Sequence variants of a minibinder against bacterial 3-oxoacyl-(acyl-carrier-protein) reductase

The binder covered a surface of 3-oxoacyl-(acyl-carrier-protein) reductase formed mostly by loops, with a few helical residues, where aromatic and aliphatic side chains lay among polar and charged ones. All structures and effects on binding were computed with a model, and none was measured.

Target sequence: MIALVTGANRGIGREVARQLAVAGHTVFLTARSTEAAAEAARAAGPDAHPLRLDVTSEADITAVARDLTALDVLVNNAAITYDTWQRATDADLDVVREAAETNLYGPWRLTQALLPLLRASPHPRVVNVSSEVASLASMGGGTPAYTSTKAALNALTRMLAAELGPDRVLVNAVCPGWVATDMGGPGGRPVTEGAASVVWAATLPDDGPTGGFFRDGQPLPW

Starting binder sequence (85 residues): SRPLTPEARAQVLGLLALIDAIPSDGPMAEEDADAVLEFILMIIFANSDHAELQDALYKLGKAVKDNSPALKARMEDLRKMAEQQ

Predicted structure:
Amino acid sequence: MIALVTGANRGIGREVARQLAVAGHTVFLTARSTEAAAEAARAAGPDAHPLRLDVTSEADITAVARDLTALDVLVNNAAITYDTWQRATDADLDVVREAAETNLYGPWRLTQALLPLLRASPHPRVVNVSSEVASLASMGGGTPAYTSTKAALNALTRMLAAELGPDRVLVNAVCPGWVATDMGGPGGRPVTEGAASVVWAATLPDDGPTGGFFRDGQPLPW
Amino acid sequence: SRPLTPEARAQVLGLLALIDAIPSDGPMAEEDADAVLEFILMIIFANSDHAELQDALYKLGKAVKDNSPALKARMEDLRKMAEQQ
């Protein structure tokens, strides 16, 4: 399969790209800078190909959609603004708007632009990397930019799954769980386990779930 | 002040170790700051019933976001909580 992974120069995205490449897939590993993408792709292995993509740039999105000839899997992983300094009652809404450009509209625009390639795939998948923090069922206060934009991404996941069912595109949201980036151990689970949760959704069989929210292949409440 | 659970203590010590590993010879790089802020979020989420810990984590997050000279002091506040029995 041919996969594109956004925000893949570090963390979960890099490990997702690595696991897909090791499994024998062709992977476009993206980052906002050419240098960051190239460095991460070298670390991920020979089947990971670097690609510059800023998901907030319509020009970058257009270029990617023009230059790719096929696509089976889109992993929307790029995210910003873990706003652990503000609460909903006093949030700077410009911060919230900026977060929405990366966390919501980026995946939305990119999915729209790549839809012709996904519809041409025999096994199309879209995976939106979200967070259980954004579950309405268990949502608390704080981090309004991160939380609200990931909740909106969850809503987008459901709408796309319903609309793309006739095209047999599987569209799911995944929480990678608590992951410490380079630390592992007591601060969180290894990045390999968090990434495996995303890879599971990316490599579902054709009769696999769509329109769901998962961690480690198990449903989470919205 | 409530002592941290063993899990929360491990989370706080892991966060402090991450920050200590980041070069301190200038402003923290954006991608390093993002990683720290993400780690803070996960600790806040995992400890939703510990208001004092959450307050200390919000203050640390503010110091990271602002490249504040108070960063070391906010880290020490958390270290003291992690060492409390």
């Amino acid at each position: 399969m041919i996969a594109l992974v956004t925000g893949a120069n570090r963390g979960i995205g890099r490990e997702v790209a690595r696991q897909l490449a090791v499994a024998g897939h062709t992977v476009f590993l993206t980052a906002r800078s050419t240098e960051a993408a190239a460095e991460a792709a070298r670390a991920a292995g020979p089947d990971a190909h670097p690609l510059r993509l800023d998901v907030t740039s319509e020009a970058d999105i257009t270029a990617v959609a023009r230059d790719l000839t096929a696509l089976d899997v889109l992993v929307n992983n790029a995210a910003i603004t873990y706003d652990t300094w503000q609460r909903a009652t006093d949030a700077d809404l410009d911060v919230v708007r900026e977060a929405a450009e990366t966390n919501l509209y980026g995946p939305w625009r990119l999915t729209q632009a790549l839809l012709p390639l996904l519809r041409a795939s025999p096994h199309p998948r879209v995976v939106n990397v979200s967070s259980e923090v954004a579950s309405l069922a268990s949502m608390g206060g704080g981090t309004p930019a991160y939380t609200s934009t990931k909740a909106a991404l969850n809503a987008l996941t459901r709408m796309l799954a319903a609309e793309l069912g006739p095209d047999r595109v599987l569209v799911n949201a995944v929480c990678p769980g608590w992951v410490a980036t380079d630390m592992g151990g007591p601060g969180g689970r290894p990045v390999t386990e968090g990434a495996a949760s995303v890879v599971w959704a990316a490599t579902l069989p054709d009769d696999g779930p769509t329109g769901g929210f998962f961690r480690d292949g198990q449903p989470l409440p919205w | 002040s409530r002592p941290l659970t063993p899990e929360a203590r491990a989370q706080v010590l892991g966060l402090l170790a991450l920050i200590d590993a980041i070069p301190s010879d200038g402003p923290m790089a954006e991608e390093d700051a993002d990683a720290v802020l993400e780690f803070i979020l996960m600790i806040i989420f995992a400890n939703s019933d510990h208001a004092e810990l959450q307050d200390a984590l919000y203050k640390l997050g503010k110091a990271v976001k602002d490249n504040s000279p108070a960063l070391k002091a906010r880290m020490e506040d958390l270290r003291k909580m992690a060492e409390q029995q």

At the start, binder helix 2 supplied most of the interface, lying against target Y82, T84, W85, E132, V133, T143, Y146 and W178. Helix 1 met target M183 and P186, and helix 3 met target T84, W85 and R87. Each mutant was made from, and compared with, the parent sequence, meaning the best design up to that point.

(1) F39→M left predicted binding about the same. In helix 2, F39 had made no consistent contact, and methionine only grazed target G185 and P186. Binder Q11 gained a contact with target W178, without evident benefit, and the change was not kept.

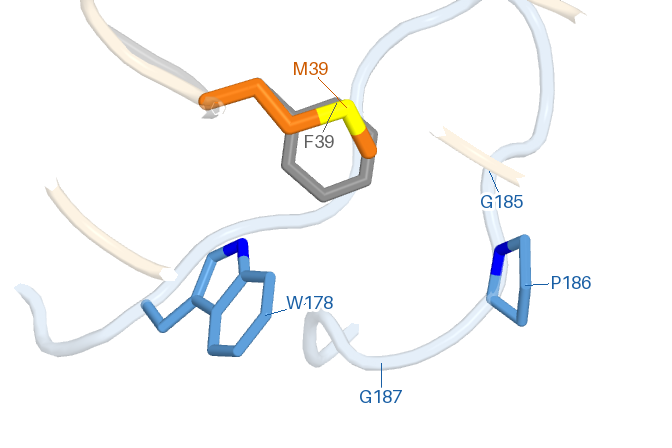
F39→M with target W178, G185, P186 and G187; close-ups show the old side chain in gray, the new one in orange and target residues in blue. Throughout, dashed lines are the polar contacts of just the one model drawn; the text follows the consensus of the predictions, so the two can differ.

(2) The F45→S mutant was predicted to bind about as well as the parent sequence. The ring in helix 2 had rested against target E132 and V133, whereas serine contacted target W178. The ring therefore seemed dispensable in this setting, although F45 was retained.

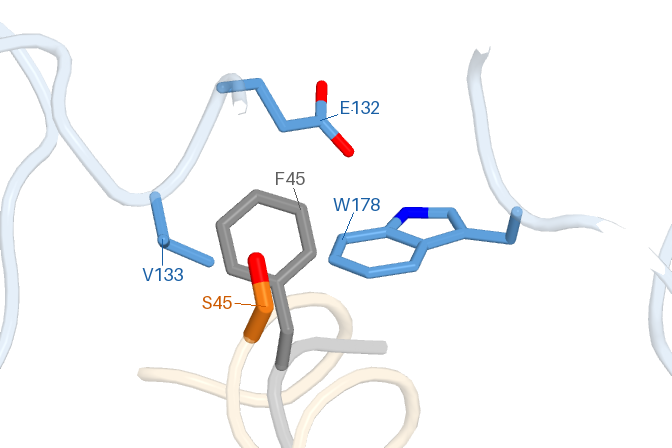
F45→S with target E132, V133 and W178.

(3) With I44→Q, the design was predicted to bind better, and the change was carried forward. Both side chains lay against target T84 from helix 2. A polar amide may suit the hydroxyl and backbone of a loop threonine better than a branched hydrocarbon does, but the contacts alone did not explain the gain.

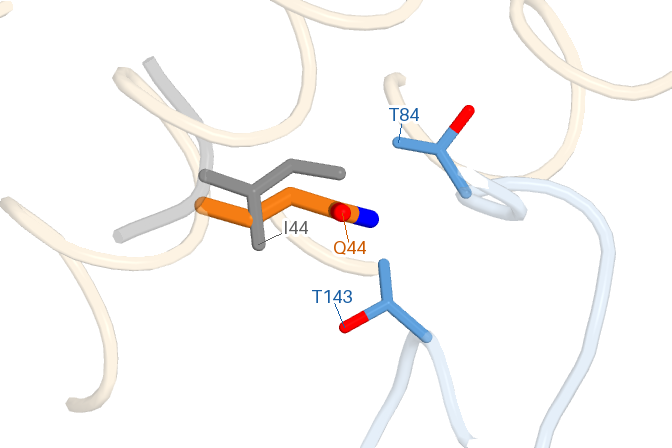
I44→Q with target T84 and T143.

(4) L18→D and K65→S together worsened predicted binding and were dropped. In helix 1, aspartate kept the leucine's contact with target M183 and added hydrogen bonds to target T181 and the G185 backbone. In helix 3, serine still touched target W85. Desolvating a carboxylate or shortening the side chain beside the indole may have been costly, but the two effects were not separated.

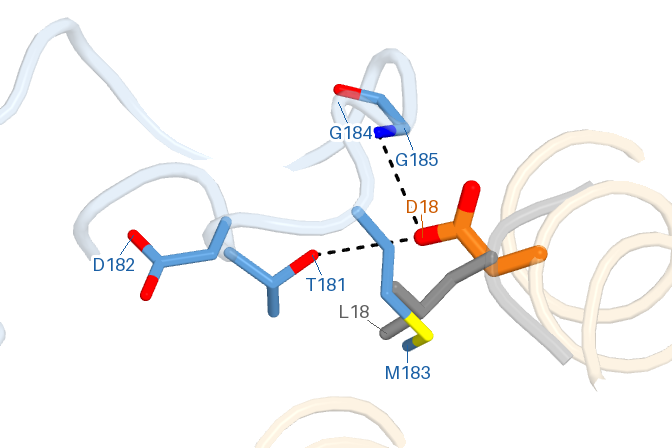
L18→D with target T181, M183 and G185.

(5) F45→Y made no appreciable difference to predicted binding and was not adopted. Tyrosine contacted target E132, V133 and W178, just as phenylalanine did in the parent sequence, so the added hydroxyl appeared neither to help nor to interfere.

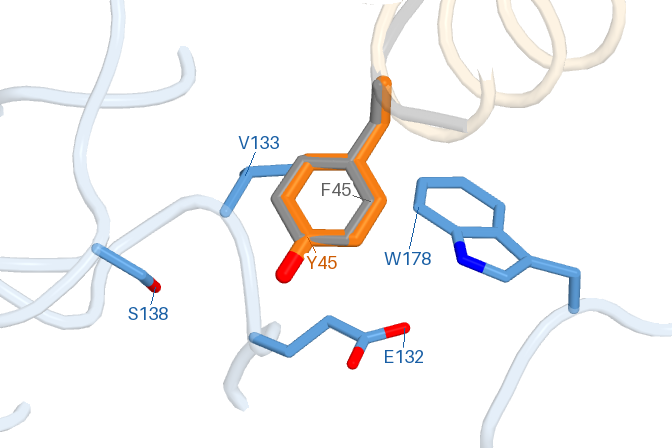
F45→Y with target E132, V133, S138 and W178.

(6) The L41→S mutant was predicted to bind worse. From helix 2, leucine had reached target V133, T143, Y146 and W178, while serine met only target Y82. The short polar side chain probably left this largely hydrophobic site underfilled, and the change was discarded.

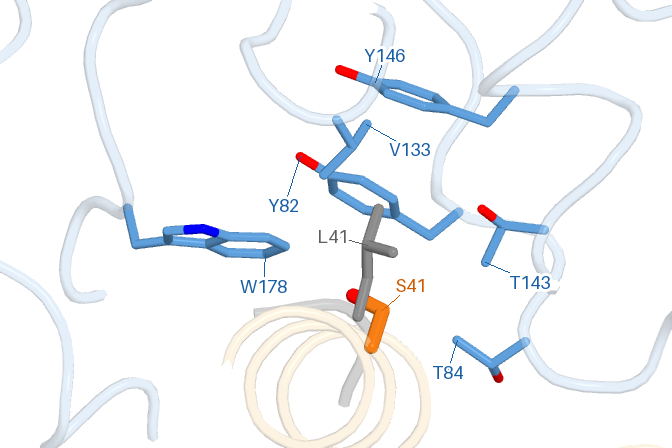
L41→S with target Y82, V133, T143, Y146 and W178.

(7) After D55→E, predicted binding was essentially unchanged. The aspartate in helix 3 had scarcely reached target R87, and the longer glutamate formed a salt bridge with it. Such pairs can contribute little when water competes for both charges, which may have been the case here. D55 was retained.

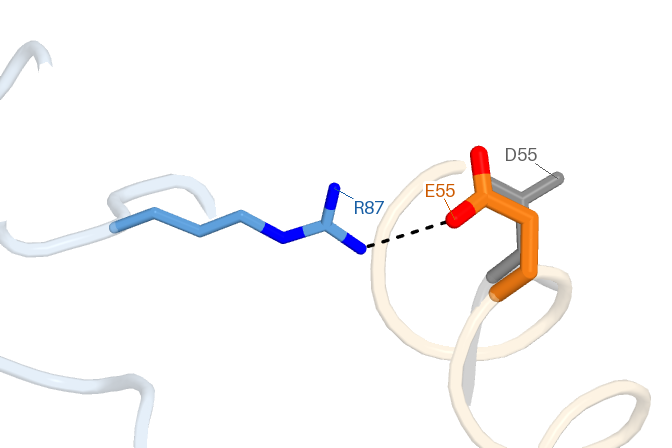
D55→E with target R87.

(8) Combining D34→V with Q44→T gave a mutant predicted to bind worse. Binder position 34, in helix 2, exchanged a salt bridge with target R10 for a contact with target Y82, and the shorter side chain at position 44 lost its hold on target T84. Either loss could have been responsible, and neither change was kept.

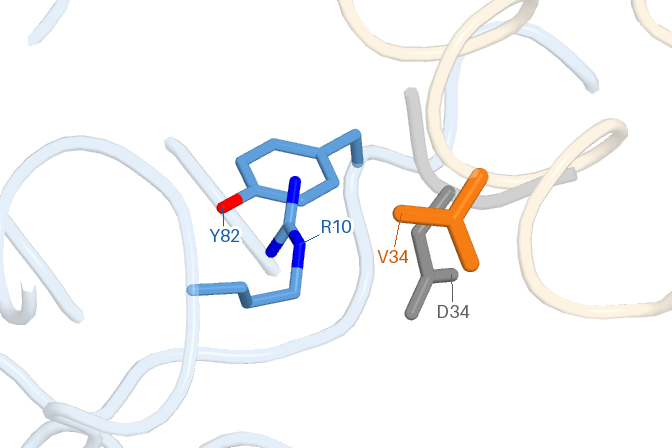
D34→V with target R10 and Y82.

(9) With F45→L, the design was predicted to bind far worse and was set aside. Phenylalanine had contacted target E132, V133 and W178, but the mutant could not be placed reliably on the target. No new contacts were available to explain the result, and loss of the ring alone seemed an insufficient reason, since serine had been tolerated.

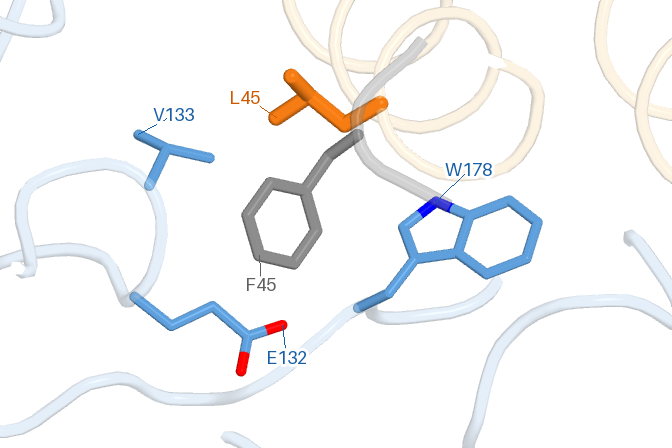
F45→L with target E132, V133 and W178.

(10) The double mutant E30→R, I40→V was predicted to bind worse. In helix 2, E30 had lacked a consistent partner, whereas arginine brought a positive charge near target R32. Valine preserved the isoleucine's contact with target T84. Elsewhere, binder D34 gained a contact with target Y82, and binder Y58 a hydrogen bond to the target W85 backbone. Repulsion or the smaller side chain may have outweighed these additions, and both changes were dropped.

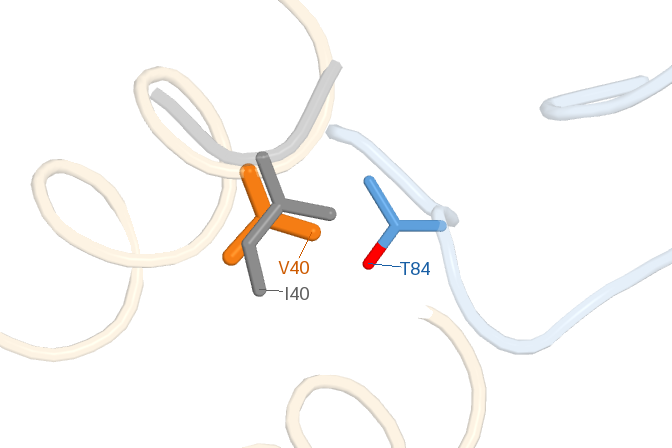
I40→V with target T84.

(11) F45→D made predicted binding far worse and was rejected. Aspartate still touched target V133, but it lost target W178 and placed a carboxylate close to target E132. Repulsion between the acids was a plausible cause, consistent with the tolerance of uncharged serine, although it could not account for the leucine result.

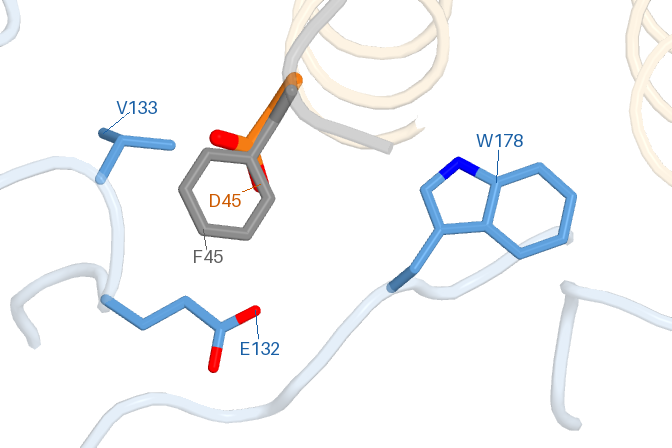
F45→D with target E132, V133 and W178.

(12) For L37→V, the prediction was worse binding. Leucine in helix 2 had spanned target Y82 and W85, while valine kept only the tyrosine contact. The longer side chain seemed necessary to reach both rings, and L37 stayed.

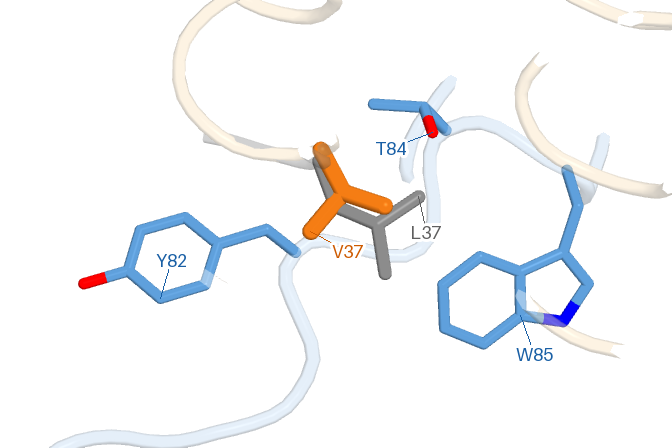
L37→V with target Y82, T84 and W85.

(13) The L41→M mutant was predicted to bind better and became the parent sequence. Methionine kept the contacts with target T143 and Y146 and met target Y82 in place of V133 and W178. Binder Q11 and I43 also came to rest against target W178. The flexible, unbranched side chain may have filled the hydrophobic site while letting its neighbors settle more closely.

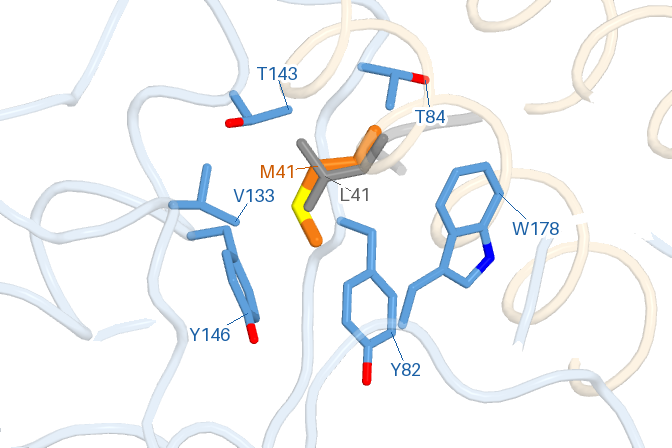
L41→M with target Y82, V133, T143, Y146 and W178.

(14) G14→V worsened predicted binding. The glycine in helix 1 had only brushed target P186, whereas valine pressed against target G185, and binder L37 gained a contact with target Y82. A branched side chain may have crowded the target loop, though the contacts showed no clear cause. Glycine was retained.

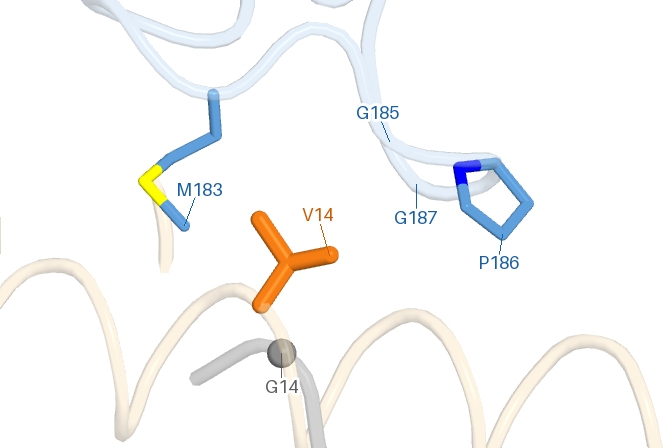
G14→V with target M183, G185, P186 and G187.

(15) With Y58→R, the design was predicted to bind better, and the change entered the parent sequence. Arginine in helix 3 kept contact with target W85 and R87, lost target Q86 and lay close to the like charge of R87. Meanwhile, binder Q44 gained a hydrogen bond to the target T84 backbone. That bond, perhaps with a cation–π interaction at the tryptophan, may have outweighed the repulsion.

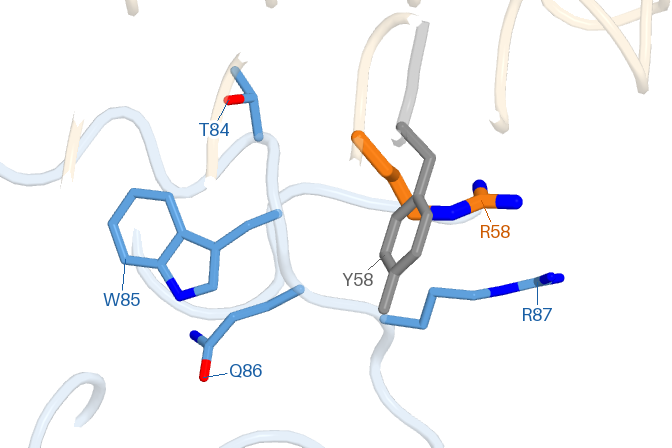
Y58→R with target T84, W85, Q86 and R87.

(16) The F39→W mutant was predicted to bind much like the parent sequence and was not taken further. F39 by then contacted target W178, and tryptophan additionally reached target T181, G185 and G187. As with methionine, touching this glycine-rich loop brought no evident advantage.

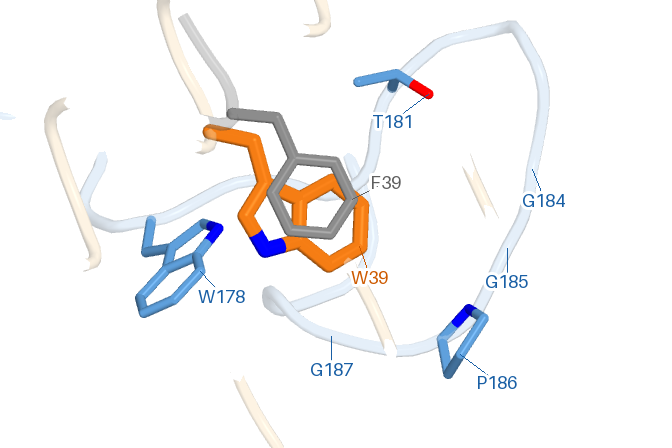
F39→W with target W178, T181, G185 and G187.

(17) F45→W had a neutral effect on predicted binding. The indole lay against target E132 and V133, as the phenyl ring had done. The site apparently had room for a larger aromatic group but offered it no new partner, and F45 remained.

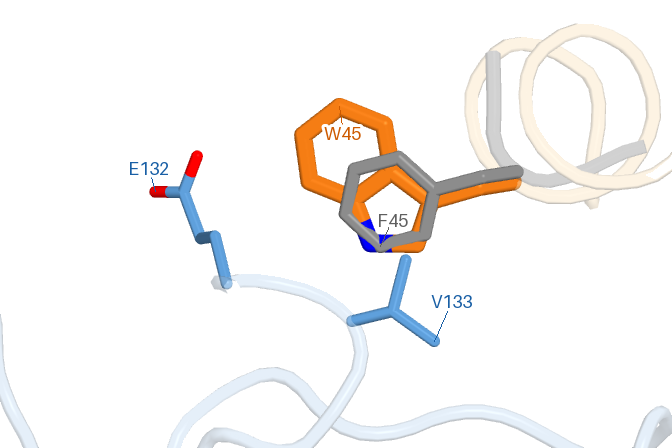
F45→W with target E132 and V133.

(18) The mutant carrying E38→Y and S48→Q was predicted to bind better, and both changes were kept. Tyrosine in helix 2 preserved the glutamate's contact with target Y82 and added a hydrogen bond to the target V179 backbone. In the following binder loop, S48 had lacked a steady partner, whereas glutamine hydrogen-bonded to the backbone of target S138 and G140. Binder M42 also gained a contact with target V133. Longer side chains probably brought these backbone groups within reach, but neither change was tested alone.

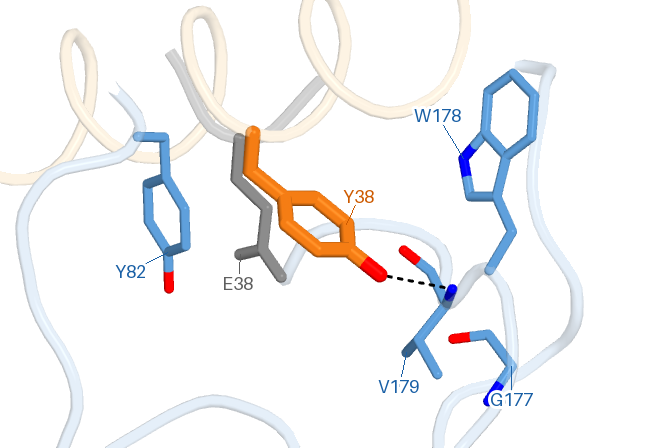
E38→Y with target Y82, G177, W178 and V179.

The best design combined I44→Q, L41→M, Y58→R, E38→Y and S48→Q. It was predicted to bind far better than the starting design, and its interface was modelled with confidence.

Final binder sequence: SRPLTPEARAQVLGLLALIDAIPSDGPMAEEDADAVLYFIMMIQFANQDHAELQDALRKLGKAVKDNSPALKARMEDLRKMAEQQ

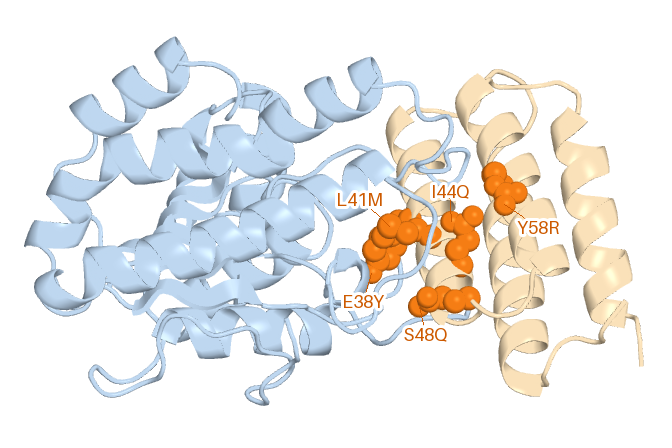
The final complex, with the target in pale blue, the binder in pale orange and side chains that differ from the start as orange spheres.

Overall, the predictions favored a hydrophobic center on binder helix 2, with M41 against target Y82, V133, T143 and Y146, L37 spanning target Y82 and W85, and F39, M42 and I43 covering target W178. Around it, they favored long, uncharged side chains that hydrogen-bonded to the target backbone, namely Q44 and the jointly tested Y38 and Q48. On helix 3, arginine was preferred to tyrosine at position 58, where it joined binder K62 and K65 against target W85. Binder position 45 accepted any of the three aromatic residues tried, or serine.

Extra contacts from binder positions 39 and 55 brought no predicted gain. The predictions disfavored shortening the side chain at binder position 37 or 41, replacing G14 with valine and, most strongly, placing leucine or aspartate at position 45. Paired changes suggested, less firmly, avoiding an acid at binder position 18 or a positive charge near target R32, and preserving the salt bridge between binder D34 and target R10.